User: The target is the Arabidopsis thaliana E3 ubiquitin-protein ligase makorin (MKRN).

Target sequence: MSDRILCKFFVHGSCLKGENCEFSHDSKDPPNNVCTFYQKRICLYGSRCRYDHVRAASNLPLSSDSESLDRSISTTPSRHLQQQGDNNDGDKSSNVYCIHPREYPICSFAAAGDCPRGNQCPHMHGDLCNTCGKKCLHPFRPEEREEHTKECEKKQKHIEALKQSQDIECSVCLDRILSKATPGERKFGLLTECDHPFCIQCIRNWRSSAPVSGMDVNSTLRACPICRKLSYFVVPSVVWYSSPEEKKEIIDIYKAKLRSIDCKHFNFGNGNCPFGASCFYKHAYSDGHLEEVVLRHLGSQEGETVITDSIRLSEFLGGLQIF

Starting minibinder: SKVTIVVTVEGDPEELKNIARSLRFLARNIGLKVEVRIETDGKTITVRVEGSPEAVAWFLSLLEILAKQYGAKVTVEIDGEKISLDEWIKRAEEG

Co-folded model of the target and the binder:
């Protein structure tokens, strides 16, 4: 009862919501709040504004008004309930509601790229996004602007990375990796310790090959076929990188994806993971707490120096491929 | 010390062109001396490989991967004896 706000439209006999109105139709309830945006001359909603459009009478300096706040004393022209929600400044006392500038919708046609009404559009057009070229940035919602900018820049980076990846050939089969027949084949297999490009099929086949007698197992299973540098994991990616920072980003995204999956070799602390601290999977105990990562010195015989105990990286990744 | 071996690859003519291109590239990157000849039947390539025993073994492992990918048959000739690449690898694992 006392916490309800009187419906401005009910008082003037113009509420179209009737009993479904979210404001009070009890004349004893307190009136709606004064629109501060109207008083600052920035209310864009005109007669659609929910708050009262009242000129400052009693509390603003330089006001020549007397203390008459009674609407029944007609010293001004009659108010008209007109919906003039365009760019007009704040003196239209015919307004019934004030919608704060944050609540104004932007034109969906302009936001999609082209408004057929152009400068004659009665709706607010968003600010131009320099990345996508669309008028989709709401002038008064900085959180939406920031979200769009981040997402739009991410999308543009991905498009540019795809464009740059088109000509890259596998170092084993020499096929253009992104020209292969199926989406599953159109993936790079990144090695963390070198920059030689491979298609995912060639590098997985290399790592699943039986070692030839007289060859060290680590040199065959984990080594780059071209430069022989050892890499513990093969990271699948639909794009190639042009900088070390982009490579790290690809690897970190893949690591984050795998960290949500319990490592079957760690087995909640009951097993021994051959990759140790280098493992991309989650090492969590049964109670959910994570294994503390401690720098292990390479002088140790177990796990840190010889983590290639027969597990093939392709089996480790192949069972958890999400793409 | 250097070893010289001869490898014969049999397969589809279009796939053999791709295999030959890859073998030249891989051998150069491994540091092997390689000569690749496409035979007149268009269904066979002959590869002469010279280098260290380790480099040659590395190359043969890569050749196995390529042959599986393209469905090609590979024969290795050592001292006038011809054996399949699979048999060579099996013998190498025993030694």
């Amino acid at each position: 009862m006392s916490d309800r706000i009187l419906c401005k439209f009910f008082v003037h006999g113009s509420c179209l919501k009737g009993e479904n109105c979210e404001f009070s139709h009890d004349s004893k309830d307190p009136p709606n709040n004064v629109c501060t945006f109207y008083q600052k001359r920035i209310c864009l909603y005109g007669s659609r504004c929910r708050y009262d459009h009242v000129r400052a009478a009693s509390n603003l300096p330089l006001s020549s008004d007397s203390e008459s706040l009674d609407r029944s004393i007609s010293t001004t022209p009659s108010r008209h309930l007109q919906q003039q929600g365009d760019n007009n400044d704040g003196d239209k006392s015919s307004n019934v509601y004030c919608i704060h500038p944050r609540e104004y919708p932007i034109c969906s046609f302009a936001a999609a790229g082209d408004c057929p009404r152009g400068n004659q559009c009665p709706h607010m057009h968003g600010d131009l996004c320099n990345t996508c070229g669309k008028k989709c940035l709401h002038p008064f919602r900085p959180e939406e602007r920031e979200e769009h900018t981040k997402e739009c820049e991410k999308k543009q980076k991905h498009i540019e990375a795809l464009k740059q990846s088109q000509d890259i050939e596998c170092s084993v089969c020499l096929d253009r990796i992104l020209s292969k027949a199926t989406p599953g084949e159109r993936k790079f297999g990144l090695l963390t310790e070198c920059d030689h490009p491979f298609c995912i099929q060639c590098i997985r086949n290399w790592r699943s090959s039986a070692p030839v007698s007289g060859m060290d197992v680590n040199s065959t299973l984990r080594a780059c076929p071209i430069c022989r540098k050892l890499s513990y994991f093969v990271v699948p990616s639909v794009v190639w990188y042009s900088s070390p920072e982009e490579k790290k980003e690809i690897i970190d995204i893949y690591k984050a994806k795998l960290r949500s999956i319990d490592c079957k070799h760690f087995n909640f602390g009951n097993g021994n993971c051959p990759f140790g601290a280098s493992c991309f999977y989650k090492h969590a105990y049964s109670d959910g707490h994570l294994e503390e990562v401690v720098l292990r010195h390479l002088g140790s015989q177990e796990g840190e120096t010889v983590i290639t105990d027969s597990i093939r990286l392709s089996e480790f990744l192949g069972g958890l491929q999400i793409f | 010390s250097k070893v010289t071996i001869v490898v014969t690859v049999e397969g589809d003519p279009e796939e053999l062109k791709n295999i030959a291109r890859s073998l030249r590239f891989l051998a150069r990157n491994i540091g092997l001396k390689v000569e690749v000849r496409i035979e007149t039947d268009g269904k066979t390539i002959t590869v002469r490989v010279e280098g260290s025993p380790e480099a040659v073994a590395w190359f043969l492992s890569l050749l196995e991967i390529l042959a599986k990918q393209y469905g090609a048959k590979v024969t290795v000739e050592i001292d006038g004896e011809k054996i399949s690449l699979d048999e060579w690898i099996k013998r190498a694992e025993e030694g």

Reply: However plausible, the structures and binding effects described here are computed, not measured.

User: Binder Asn29, in helix 1, rests against target Ile226. Does the binder bind the target better with N29R?

Reply: No, predicted binding is about the same, so the start remains the running best. Arg29 keeps that contact and hydrogen-bonds to target His196, but the binder shifts, and gains and losses may cancel.

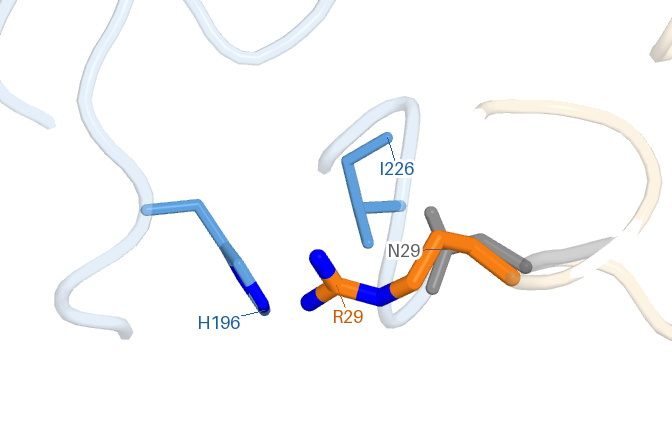
N29R beside target His196 and Ile226, with the old binder overlaid on the new pose (old side chain gray, new orange, target blue). The close-ups each come from a single predicted structure, whose polar contacts are dashed; a bond that most other predictions lack is treated as absent in the text.

User: Binder Glu93, in helix 3, touches target Ser213. What happens to affinity with E93F?

Reply: Predicted affinity holds steady, and Glu93 stays. The ring meets target Ala210, Pro211 and Arg312 instead, perhaps only compensating for contacts lost elsewhere.

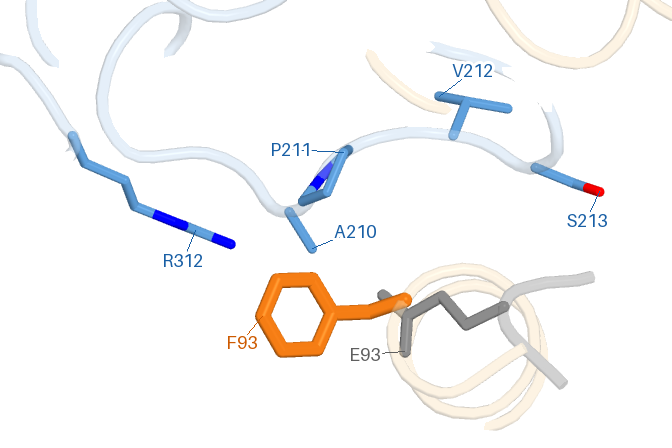
E93F with target Ala210, Pro211, Ser213 and Arg312.

User: Back at binder Asn29, beside target Ile226, can the N29I variant out-bind the running best?

Reply: No, it is predicted to fall short and is dropped. Ile29 still touches target Ile226, but binder Arg21 loses its packing against target Leu174. A side chain branching near the backbone may fit awkwardly here.

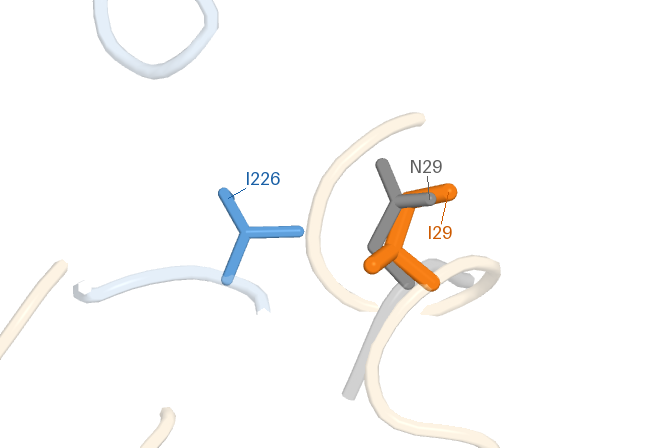
N29I beside target Ile226.

User: Does the binder bind better with N29K at that same spot?

Reply: Yes, better in the prediction, making this the running best. Lys29 also touches target Ile226, so the contacts do not explain its advantage.

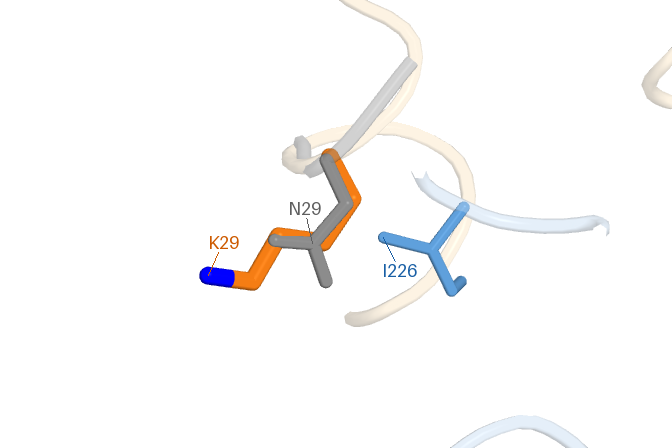
N29K beside target Ile226.

User: Binder Trp58, in helix 2, nestles among target Trp206, Met215, Ala223, Pro225 and Arg228, hydrogen-bonding to the Pro225 backbone. What happens to affinity with W58Q?

Reply: Predicted affinity falls sharply, so Trp58 stays. No reliable bound arrangement emerges. Glutamine can donate a hydrogen bond, but probably cannot replace the indole's broad packing surface.

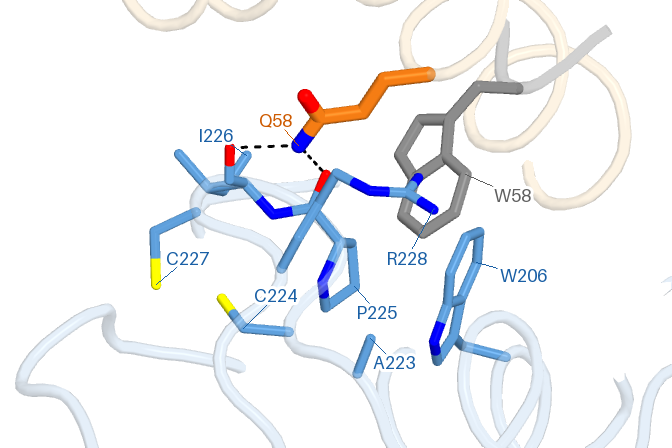
W58Q with target Trp206, Ala223, Pro225 and Arg228.

User: In binder helix 2, Ile65 contacts target Asn205 and Trp206, while Gln69 grazes target Cys173, Asp175, Lys180 and Cys202. Can I65S with Q69R out-bind the running best?

Reply: No, it is predicted to fall far short, and neither replacement is kept. Its placement is uncertain. Small, polar serine may forfeit hydrophobic packing, though the arginine could also contribute.

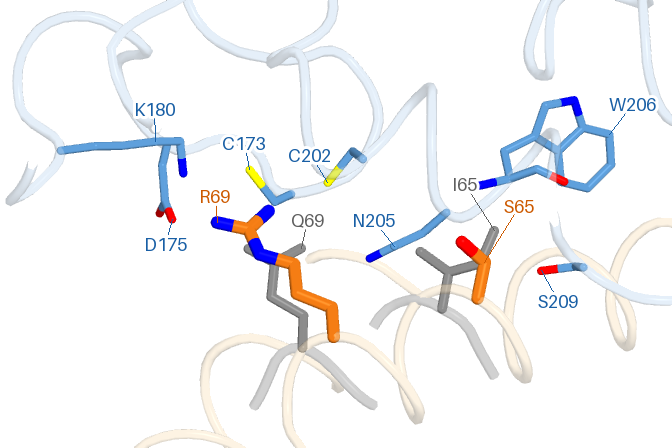
I65S and Q69R with target Cys173, Asp175, Asn205 and Trp206.

User: Binder Ile30, in helix 1, has no consistent target partner, and Gln69 has only those glancing contacts. Is binding better with I30L and Q69K?

Reply: Yes, modelled binding is better, and both carry forward. Leu30 brushes target Pro225 and Ile226. Lys69 lies against target Cys173 and forms a salt bridge with Asp175, which may outweigh repulsion from nearby target Lys180. Neither replacement can be credited alone.

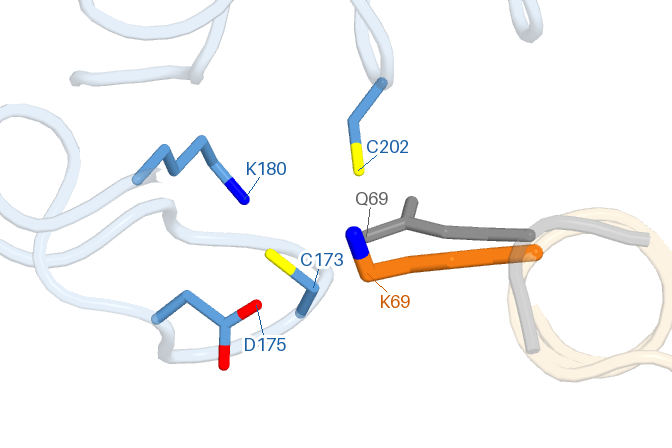
Q69K with target Cys173, Asp175, Lys180 and Cys202.

User: In binder helix 1, Asn18 lacks a steady contact, Ser22 hydrogen-bonds to the backbone of target Val172 and Cys173, and Leu26 skims target Ser171, Val172 and Ile226. What happens to affinity with N18Q, S22E and L26H?

Reply: Computed affinity falls steeply, and all are discarded. The binder finds no convincing position. Glutamate may be too bulky for serine's place against the backbone, but its effect is not isolated.

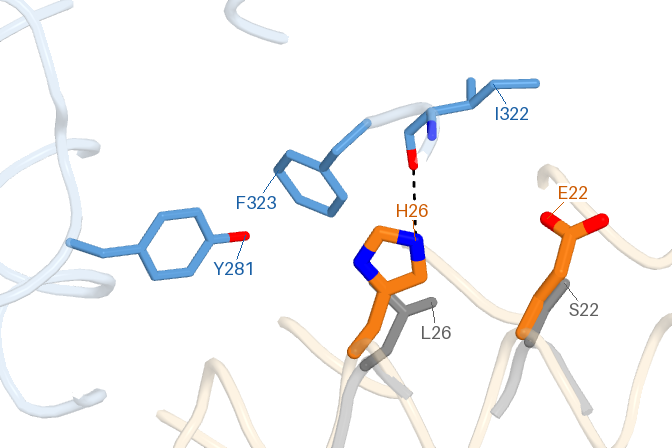
S22E and L26H with target Tyr281, Ile322 and Phe323, the old binder overlaid on the new pose.

User: Binder Arg21 leans on target Leu174, Trp58 fills its site by target Trp206 and Pro225, and Asn18 remains unengaged. Can N18Q, R21W and W58Y together beat the running best?

Reply: No, the variant falls far short in the prediction and is set aside, with no trustworthy pose. Tyrosine may lack tryptophan's reach and bonding geometry, although the bulky new Trp21 could also interfere.

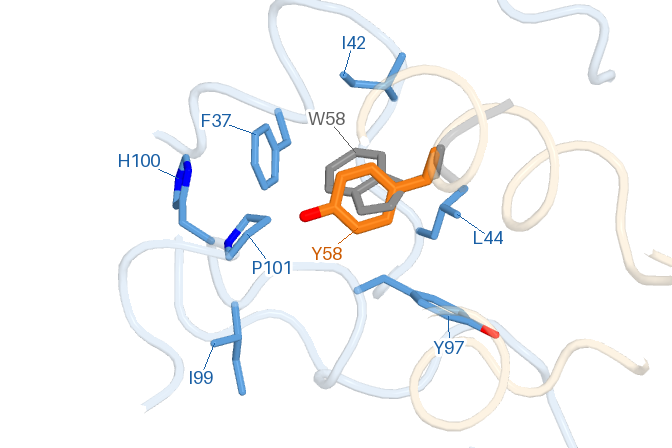
W58Y with target Phe37, Tyr97 and His100, the old binder overlaid on the new pose.

User: In binder helix 2, Ala55 just reaches target Arg228 and Ser61 touches target Trp206. Is binding better with A55E and S61M, plus N18R at the unengaged position?

Reply: Yes, it is predicted to be better, and this becomes the running best. Glu55 forms a salt bridge with target Arg228, while Met61 reaches target Trp206, Pro211, Met215 and Thr220. Arg18 finds no lasting partner, but binder Arg21 now pairs with target Glu169. Charge pairing and fuller hydrophobic packing plausibly help, though their shares are unknown.

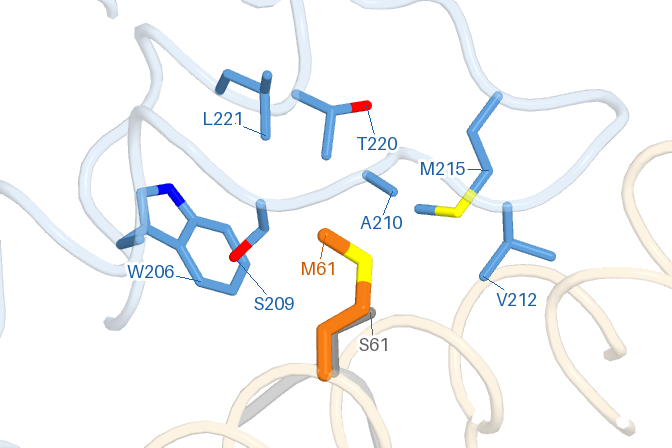
S61M with target Trp206, Met215 and Thr220.

User: Binder loop residue Lys33 sits near the similarly charged target Arg228, and Ile65 meets target Asn205 and Trp206. What happens to affinity with K33Y and I65W?

Reply: Expected affinity falls heavily, so neither stays. Tyr33 makes no stable contact. Trp65 adds target Val172 and Cys202 and a hydrogen bond to Asn205, but the binder moves, and its Ser22 loses hold of target Cys173. The larger ring may gain local contacts at the expense of overall fit.

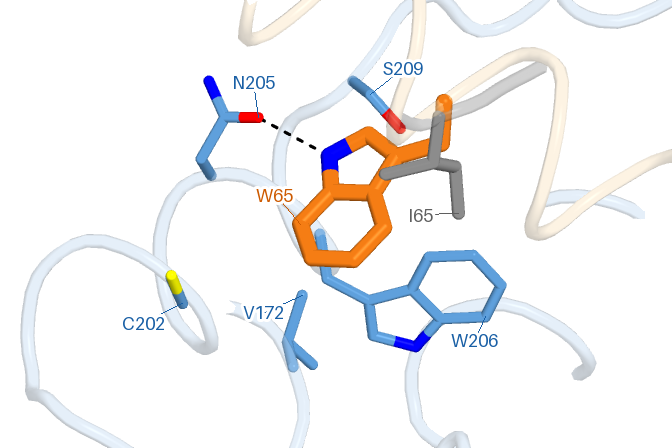
I65W with target Val172, Cys202, Asn205 and Trp206, the old binder overlaid on the new pose.

User: Binder Met61 sits among target Trp206, Pro211, Met215 and Thr220, and Leu62 touches target Val172 and Trp206. Can M61S with L62A out-bind the running best?

Reply: No, its predicted binding is far weaker, and both are rejected. No dependable complex emerges. Shortening both side chains probably strips packing from target Trp206. Earlier variants dock with Ser61, which suggests that losing Leu62 matters.

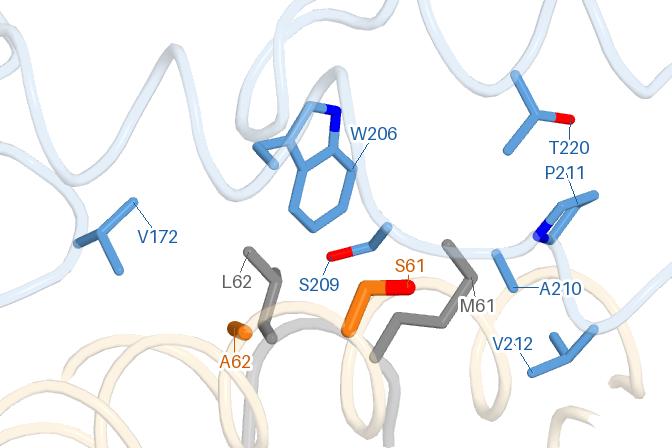
M61S and L62A with target Val172, Trp206, Pro211 and Thr220.

User: Binder Ser22 bonds to the backbone of target Val172 and Cys173. Is binding better with S22T alongside that same M61S?

Reply: No, it is modelled as far worse, so the running best stands. Thr22 touches target Cys173 and Leu174 but loses the backbone bonds, and Ser61 reaches only target Trp206. Threonine's extra methyl may misalign its hydroxyl, though either replacement could be responsible.

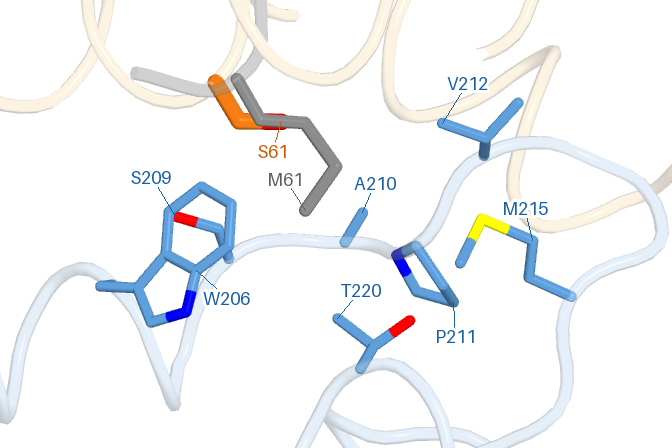
M61S with target Trp206, Pro211, Met215 and Thr220.

User: The backbone of binder Ala92, in helix 3, hydrogen-bonds to target Ser213. What happens to affinity with A92L?

Reply: Predicted affinity holds steady, and Ala92 is retained. Leu92 has no persistent target contact. Small rearrangements may balance out, with binder Glu54 taking over from Glu55 in pairing with target Arg228.

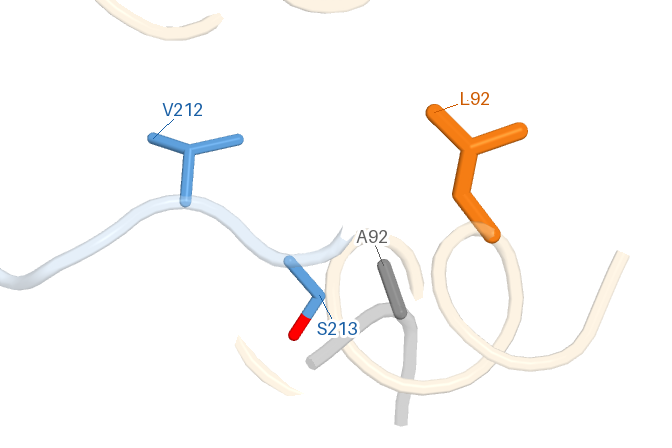
A92L beside target Val212 and Ser213.

User: Which variant ranks highest overall?

Reply: The one carrying N18R, N29K, I30L, A55E, S61M and Q69K. It is predicted to bind far better than the start, with a confidently modelled interface.

Its sequence: SKVTIVVTVEGDPEELKRIARSLRFLARKLGLKVEVRIETDGKTITVRVEGSPEEVAWFLMLLEILAKKYGAKVTVEIDGEKISLDEWIKRAEEG

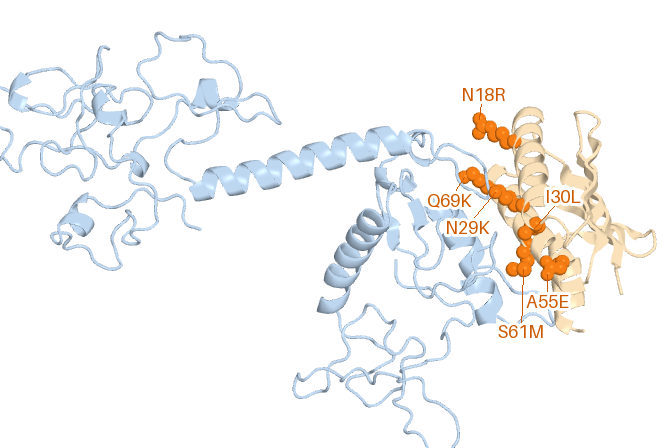
The whole final complex, target pale blue and binder pale orange, with side chains that differ from the start as orange spheres.

User: What does this target want from a binder?

Reply: The predictions favor a hydrophobic face on binder helix 2. Trp58 supplies a broad ring and a hydrogen bond to the backbone of target Pro225. Binder Met61, Leu62 and Ile65 surround target Trp206 with medium-sized nonpolar side chains, while binder Leu66 covers target Val172 and Cys173.

On binder helix 1, they favor a small hydroxyl, Ser22, against the target backbone, Phe25 on target Leu174, and lysine at position 29 beside target Ile226. Complementary charges border this core: binder Arg21, Glu55 and Lys69 pair with target Glu169, Arg228 and Asp175, respectively. Helix 3 rests on target Val212 and Ser213, where larger hydrophobic residues at binder position 92 or 93 bring no predicted gain.

Single replacements argue against glutamine at binder position 58 and isoleucine at 29. Combined replacements suggest, less specifically, avoiding larger residues at 22, shortened ones at 61 and 62, and either very small or very bulky ones at 65.